Arginine side chains are charged at the tip and greasy along the stem, and this site sets several of them beside exposed hydrophobic residues on helices and strands. A binder has to cover the nonpolar surface without stranding those charges away from water. The target is a plasmid stabilization protein from Actinomycetes, possibly one domain of it, and the binder is an antibody Fv.

Target sequence: MTYTVRVTSAARRQIRKLPRDGQERVLAVLSLLADEPRPPASKKLTGRSAWRVRTGNWRVIYEIHDDELLIMVIAAGNRRDVYRG

Starting design: VH: EVQLVQSGAEVKKPGESLKISCKGSGYSFIFHSIGWVRQMPGKGLEWMGIIEPLNSNTRYSPSFQGQVTISADKSITTAYLQWSSLKASDTAMYYCARSENFFFPNFPHWGQGTLVTVSS VL: DIVMTQTPLSSPVTLGQPASISCRSSQSSPYSNKEMLVYWLQQRPGQPPRLLIYENSNRASGVPDRFSGSGAGTDFTLKISRVEAEDVGVYYCMQDDKDPLTFGGGTKVEIK

This is the structural model for those sequences.
């Protein structure tokens, strides 16, 4: 079952600010999420209907909408940026 | 440096097949989507569909689903648009356009267009 | 399908004067955490389309600063602060929020 991946305007801005290797890692992880929205390395965030997945020093925060086969990427960044946010 | 070069103009008769091409260069072909856009004479732009060359995933506008086939050949960095049986109403200019990436479907790069004329 | 409605259909303008083009979407983004994102294309006579503005307000590479985009929700605007002869052509808005990707009907900018 393949999910559609959408990226919010805020998350697009965050991804564009990453160095090139960070952008590539994040986009690669998004491609994997389309086929496996809950990979073993993901974690559901307490008190939210959102998930986190890591790739290197980068974090991606996303929502899973199973009824629409949709993943909505809402944030991406390094540990410090996600902590501030 | 990023270039999309389309095949030349075509003059065809109804019922004939056709495959037009869009060759990309100056970038890593497999990591960027190629979309196809139709512009009928004197009319606006219509999105026909898009392909992700890495995985060969395609999406079509409902208006074009079953009417055309979009494909790519990674070994020669070329995307294709093809018809099995052309109609006079297929007379139009056809553009290819390259996305920023698979998930950001803005189109910073466009081909020069291929004029297809279908008449008896 | 999301319908993108452009006004005006034709915008004759005196050189050096401003032009303003409106684009209205038939719906806002269906996703709770995603704003509608609109793109503006320019098509000069006899040329392919060219990306001017991406994601509502960002100028694409090489686009002069006399072009600006704004808007949110369902209402979006492209402005040309001082129209030059090279700005003659047809301008299209486009949305990428929902498949199929859809364009507005176009606005012809011409010198009067």
């Amino acid at each position: 079952m393949t999910y559609t991946v959408r990226v919010t305007s805020a998350a697009r801005r965050q991804i564009r600010k990453l160095p090139r290797d960070g952008q590539e890692r994040v986009l690669a992880v998004l491609s994997l999420l389309a086929d496996e929205p809950r990979p073993p390395a993901s974690k559901k965030l307490t008190g939210r209907s959102a998930w986190r997945v890591r790739t290197g020093n980068w974090r991606v925060i996303y929502e899973i909408h199973d009824d629409e086969l949709l993943i909505m990427v809402i944030a991406a960044g390094n540990r410090r940026d996600v902590y501030r946010g | 440096e990023v270039q999309l070069v389309q095949s030349g103009a075509e003059v065809k008769k109804p019922g004939e097949s056709l495959k037009i091409s869009c060759k990309g260069s100056g970038y890593s072909f497999i990591f960027h989507s190629i979309g196809w856009v139709r512009q009928m004479p004197g009319k606006g732009l219509e999105w026909m569909g898009i392909i992700e060359p890495l995985n060969s995933n395609t999406r079509y506008s409902p208006s074009f689903q079953g009417q055309v086939t979009i494909s790519a050949d990674k070994s020669i960095t070329t995307a294709y648009l093809q018809w099995s049986s052309l109609k006079a109403s297929d007379t139009a200019m056809y553009y290819c356009a390259r996305s920023e990436n698979f998930f950001f479907p803005n189109f910073p790069h466009w081909g020069q267009g291929t004029l297809v004329t279908v008449s008896s | 399908d999301i319908v993108m409605t452009q006004t005006p259909l034709s915008s004759p303008v005196t050189l050096g004067q401003p032009a303003s083009i409106s684009c209205r979407s038939s719906q806002s983004s269906p996703y709770s955490n995603k704003e509608m994102l609109v793109y503006w294309l320019q098509q000069r006579p006899g040329q392919p389309p060219r990306l001017l503005i991406y994601e509502n307000s960002n100028r694409a590479s090489g686009v002069p600063d006399r072009f600006s985009g704004s808007g949110a929700g369902t209402d979006f605007t492209l402005k040309i602060s001082r129209v030059e002869a090279e700005d003659v052509g047809v301008y299209y808005c486009m949305q990428d929020d929902k498949d199929p990707l859809t364009f507005g009907g176009g606005t012809k900018v011409e010198i009067k």

All structures and outcomes here are computed rather than measured, so every effect on binding is a prediction. Numbering runs sequentially along each chain and follows no antibody scheme. Each variant is built on and compared with the incumbent, the best design so far.

Q: What does light-chain Tyr31Phe do in CDR-L1?

A: It comes out level in the prediction, and the start remains the incumbent. Tyrosine rests against target Arg6, Leu70 and Met72. Phenylalanine, lacking the hydroxyl, keeps the hydrophobic partners and gives up Arg6 at no evident cost.

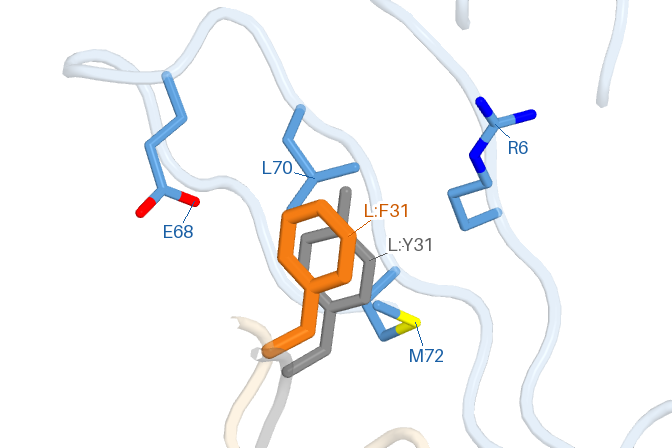
Light-chain Tyr31Phe, with the old side chain in gray, the new one in orange, and target Arg6, Glu68, Leu70 and Met72 in blue. The close-ups each come from a single predicted structure, whose polar contacts are dashed; some don't hold up in repeat predictions, and the text doesn't count them.

Q: How does light-chain Tyr31Leu fare at the same position?

A: The prediction is another tie, so tyrosine stays. Leucine also covers target Leu70 and Met72 while losing Arg6, which suggests that this patch does not require an aromatic ring.

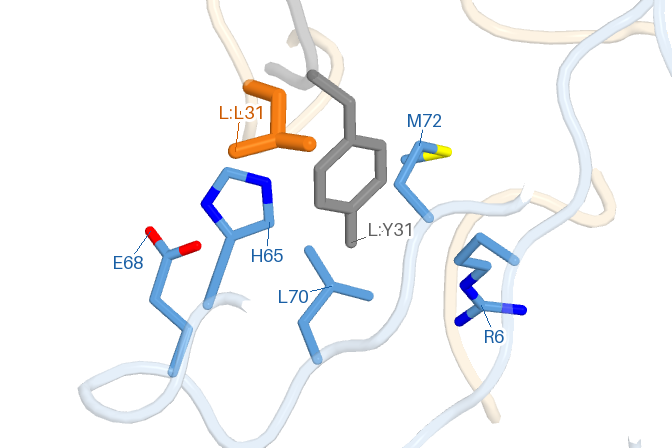
Light-chain Tyr31Leu beside target Arg6, His65, Glu68, Leu70 and Met72.

Q: What follows from heavy-chain Phe102His + Phe104Ile in CDR-H3?

A: This variant comes out ahead in the prediction and becomes the incumbent. Neither residue at position 102 holds a lasting contact with the target. Phe104 lies against target Val7, Arg12, Ile15 and Arg16, whereas the smaller isoleucine meets only Arg12. The contacts do not explain the gain, and neither swap can be credited alone.

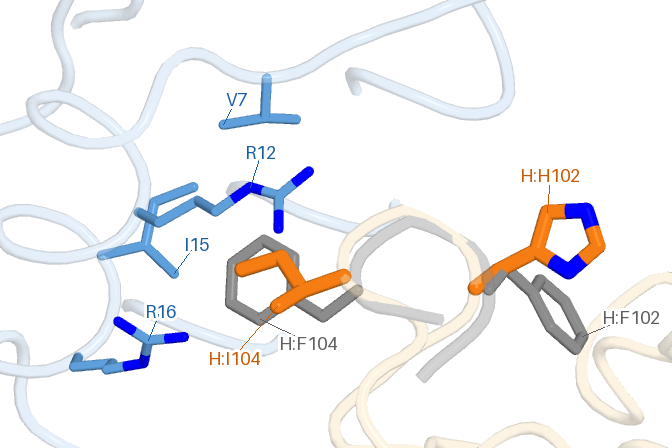
Heavy-chain Phe102His + Phe104Ile with target Val7, Arg12, Ile15 and Arg16.

Q: Where does heavy-chain His102Leu leave the design?

A: The prediction puts it ahead, and leucine is carried forward. Where histidine had no stable partner, leucine settles against target Leu27. Heavy-chain Phe31 also reaches that residue and heavy-chain Leu54 meets target Ala28, while light-chain Tyr31 loses target Arg6. A nonpolar, aliphatic side chain plausibly helps the heavy-chain loops close over this hydrophobic helix face.

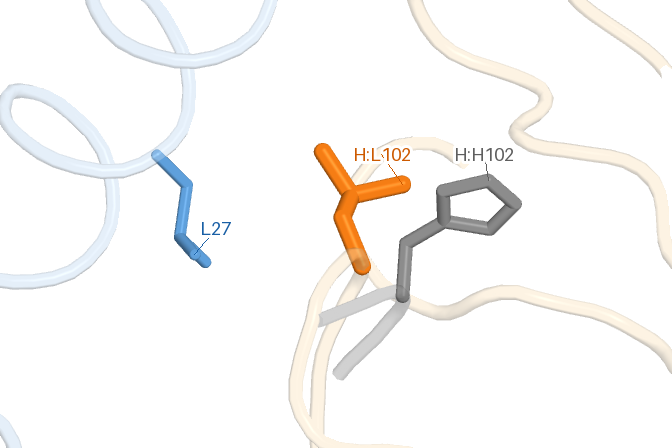
Heavy-chain His102Leu next to target Leu27.

Q: How does light-chain Asp97Leu in CDR-L3 compare?

A: It comes out ahead in the prediction and joins the incumbent. Aspartate and leucine each only graze target Arg6, so direct contacts offer no reason why removing the charge should help.

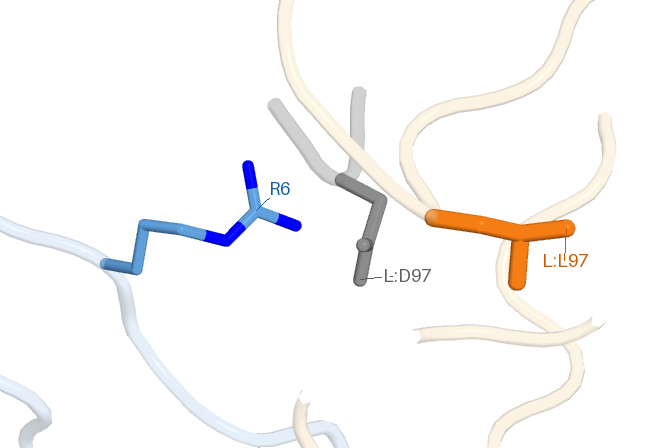
Light-chain Asp97Leu near target Arg6.

Q: What is the effect of heavy-chain Ser28Asn in CDR-H1?

A: The predicted standing is about the same, and serine is retained. Serine brushes target Arg20 and Glu24, and asparagine brushes only Glu24. Trading small polar groups at the rim appears to matter little.

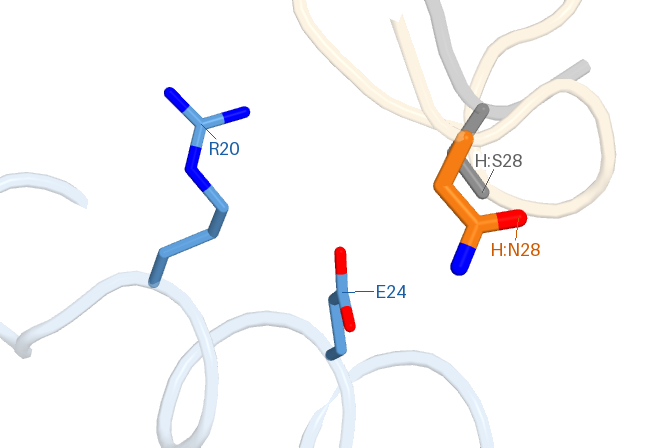
Heavy-chain Ser28Asn with target Arg20 and Glu24.

Q: What happens with heavy-chain Glu52Asn + Asn101Val, in CDR-H2 and CDR-H3?

A: The pair moves ahead in the prediction, and both swaps are kept. Glu52 has no consistent partner, but the neutral asparagine hydrogen-bonds to target Ser31. Position 101 still sits against target Leu27, now with a nonpolar side chain.

Nearby, heavy-chain Asn55 shifts its hydrogen bond to the backbone of target Ser31, heavy-chain Asn57 gains one to target Asp35, and heavy-chain Phe103 leaves target Leu27. Better polar pairing, a better hydrophobic match or both could be responsible.

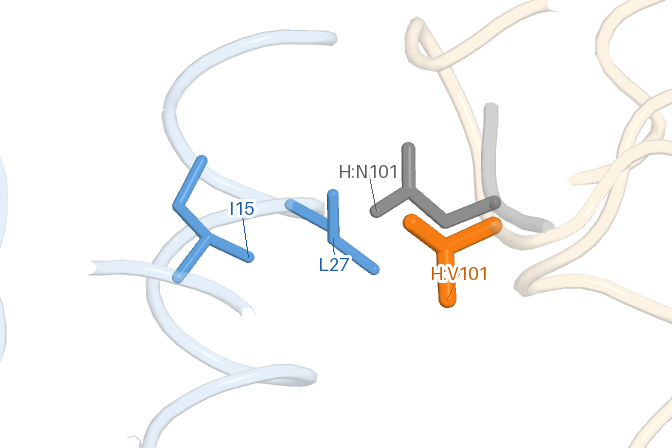
Heavy-chain Asn101Val with target Ile15 and Leu27.

Q: How does light-chain Tyr31Met fare?

A: It draws level in the prediction and is not adopted. In this incumbent, tyrosine hydrogen-bonds to target Glu68 and lies across Glu68, Leu70 and Met72. Methionine merely skims target His65.

Meanwhile, light-chain Asp96 gains a salt bridge and a backbone hydrogen bond with target Arg6. Light-chain Lys34 loses its contact with that arginine but escapes the like charge of target Arg12. These shifts may offset the loss of the ring's contacts.

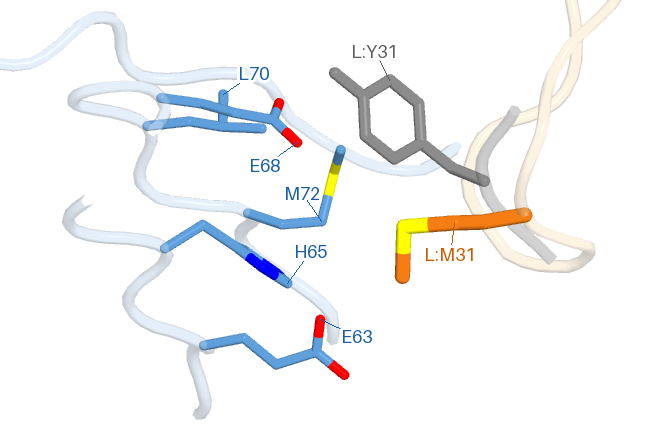
Light-chain Tyr31Met with target Glu63, His65, Glu68, Leu70 and Met72.

Q: What does light-chain Asp99Tyr do in CDR-L3?

A: Neither design pulls ahead in the prediction, so aspartate stays. Its salt bridge to target Arg6 gives way to a tyrosine that hydrogen-bonds to Arg6 and leans on both it and target Thr4. Light-chain Asp96 picks up a salt bridge to the arginine, while light-chain Lys34 brings a like charge close. The two arrangements seem to serve about equally well.

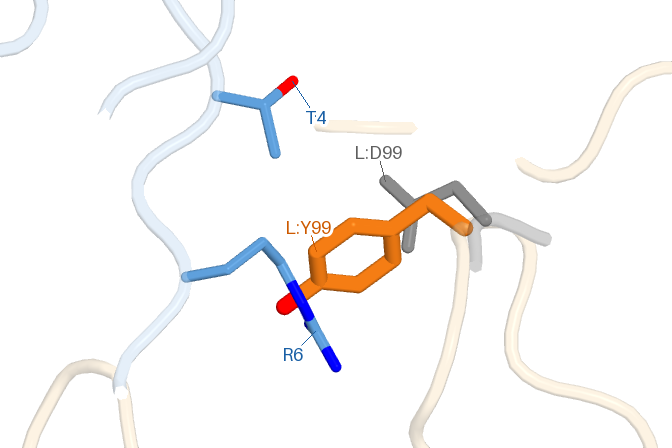
Light-chain Asp99Tyr beside target Thr4 and Arg6.

Q: Where does heavy-chain Val101Phe + Ile104Phe land?

A: It finishes even in the prediction, leaving the incumbent in place. Phe101 keeps target Leu27 and adds Gln23, while Phe104 keeps target Arg12 and adds Ile15 and Arg16. Together, the larger rings touch more of the target without a clear advantage.

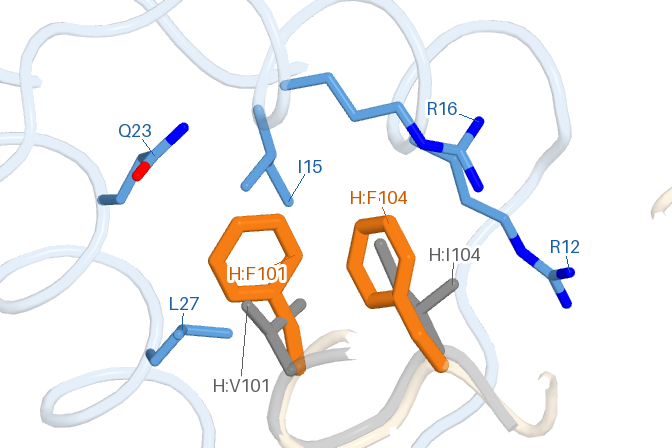
Heavy-chain Val101Phe + Ile104Phe with target Arg12, Ile15, Arg16, Gln23 and Leu27.

Q: What comes of heavy-chain Pro105Leu + light-chain Glu35Pro, in CDR-H3 and CDR-L1?

A: The result is a predicted tie, and neither swap is kept. Position 105 loses a faint contact with target Arg12, and position 35 stays at the fringe of target Ser9. Light-chain Asn33 trades a hydrogen bond to target Glu63 for contact with target Thr8, and light-chain Leu37 meets target Arg12. Proline restricts backbone shape, but any loop adjustments here appear to balance.

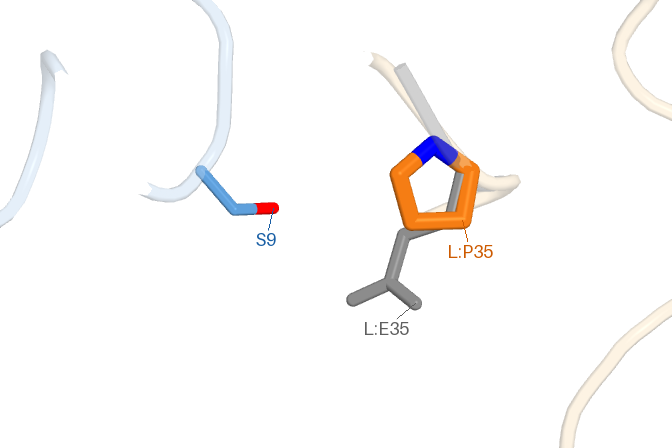
Light-chain Glu35Pro near target Ser9.

Q: How does heavy-chain Asn106Trp in CDR-H3 compare?

A: The prediction holds about steady, and asparagine remains. Asparagine grazes target Arg16, and the much larger tryptophan only skirts Arg12 and Arg16. Heavy-chain Ile104 reaches target Val7 and light-chain Asn33 reaches target Thr8, but the ring itself finds no close fit.

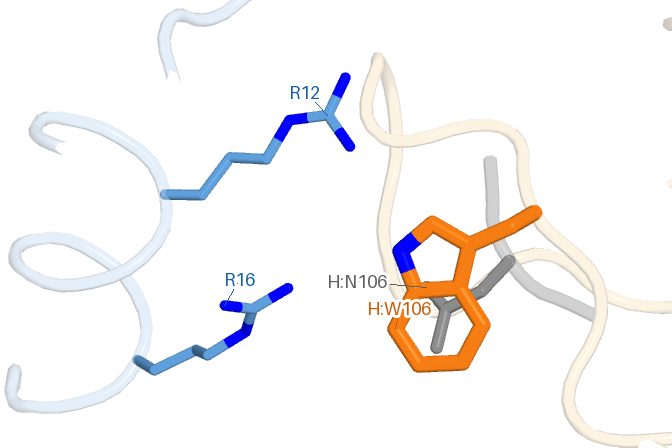
Heavy-chain Asn106Trp with target Arg12 and Arg16.

Q: What is the effect of light-chain Lys34Asp + Leu97Glu, in CDR-L1 and CDR-L3?

A: The variant comes out level in the prediction and is set aside. Lys34 rests on target Arg6 and Met72, near the like charge of Arg12, while Leu97 hardly reaches Arg6. Both new acids form salt bridges with Arg6, and Glu97 adds packing and a backbone hydrogen bond.

Light-chain Asp96 also gains a backbone hydrogen bond there, and light-chain Glu35 and Leu37 meet target Ser9 and Arg12, respectively. However, light-chain Asp99 loses its salt bridge to target Arg6, so the acids may be competing for the same partner.

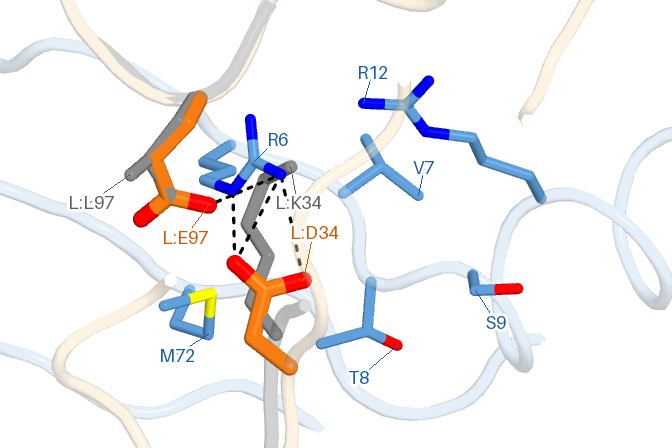
Light-chain Lys34Asp + Leu97Glu with target Arg6, Val7, Thr8, Ser9, Arg12 and Met72.

Q: What happens with light-chain Tyr54Gly in the framework?

A: Little changes in the prediction, and tyrosine is retained. In the incumbent its ring only brushes target Arg16, and glycine makes no lasting contact, so there is probably little to lose at the interface.

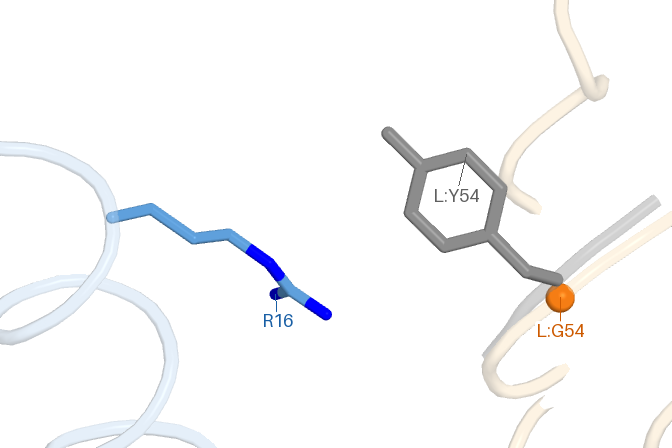
Light-chain Tyr54Gly near target Arg16.

Q: Where does light-chain Leu97Asp leave the design?

A: It ties in the prediction, so leucine stays. Either residue has only a glancing contact with target Arg6. Light-chain Asp96 gains a backbone hydrogen bond to that arginine as light-chain Lys34 lifts off it. Since this reversal has no clear cost, leucine's earlier advantage may depend on the rest of the design.

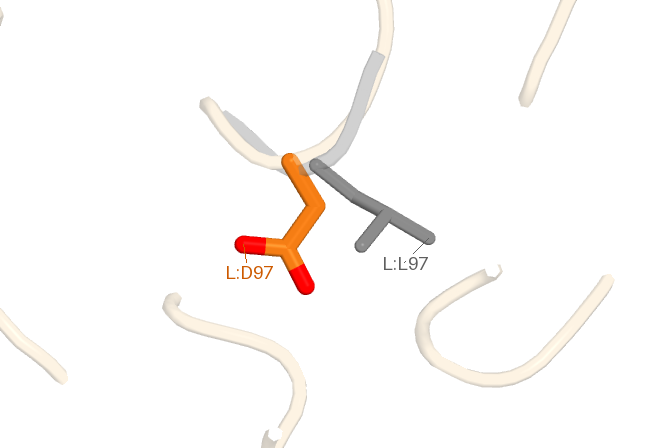
Light-chain Leu97Asp, with no target residue close enough to be drawn.

The best design overall carries heavy-chain Glu52Asn + Asn101Val + Phe102Leu + Phe104Ile and light-chain Asp97Leu. It comes out far ahead of the start in the prediction, with a confidently modelled interface.

Final design: VH: EVQLVQSGAEVKKPGESLKISCKGSGYSFIFHSIGWVRQMPGKGLEWMGIINPLNSNTRYSPSFQGQVTISADKSITTAYLQWSSLKASDTAMYYCARSEVLFIPNFPHWGQGTLVTVSS VL: DIVMTQTPLSSPVTLGQPASISCRSSQSSPYSNKEMLVYWLQQRPGQPPRLLIYENSNRASGVPDRFSGSGAGTDFTLKISRVEAEDVGVYYCMQDLKDPLTFGGGTKVEIK

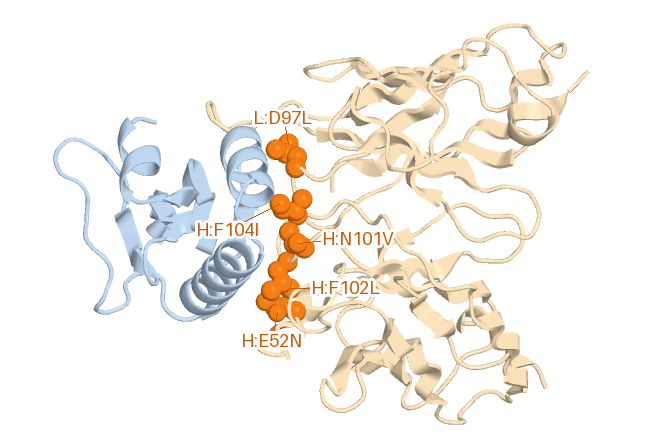
The whole final complex, with the target in pale blue, the binder in pale orange and the side chains that differ from the start as orange spheres.

The predictions favor nonpolar cover for the target helix around Leu27. Heavy-chain Phe31, Val101 and Leu102 gather on that residue, with heavy-chain Leu54 on target Ala28 and heavy-chain Phe103 on target Val5, Leu30 and Ser31. Of these, only Leu102 is supported by a single swap. Alongside, the modelled interface uses neutral amides, with heavy-chain Asn52 and Asn55 hydrogen-bonding to target Ser31 and heavy-chain Asn57 to target Asp35.

The favored design meets the arginines with acids: heavy-chain Glu100 and light-chain Glu55 for target Arg16, light-chain Glu55 and Asp96 for target Arg12, and light-chain Asp99 for target Arg6. Among these acids only Asp99 is varied, and tyrosine serves about as well. Heavy-chain Ile104 adds packing against target Arg12, and light-chain Tyr39 adds a hydrogen bond. Near target Leu70 and Met72, light-chain position 31 tolerates tyrosine, phenylalanine, leucine or methionine.

No variant falls clearly behind, so the cautions are modest. The predictions lean away from polar or charged residues left without partners near target Leu27 and Ser31. They also give no reason to crowd more acids around target Arg6, or to enlarge CDR-H3 side chains simply to touch more surface.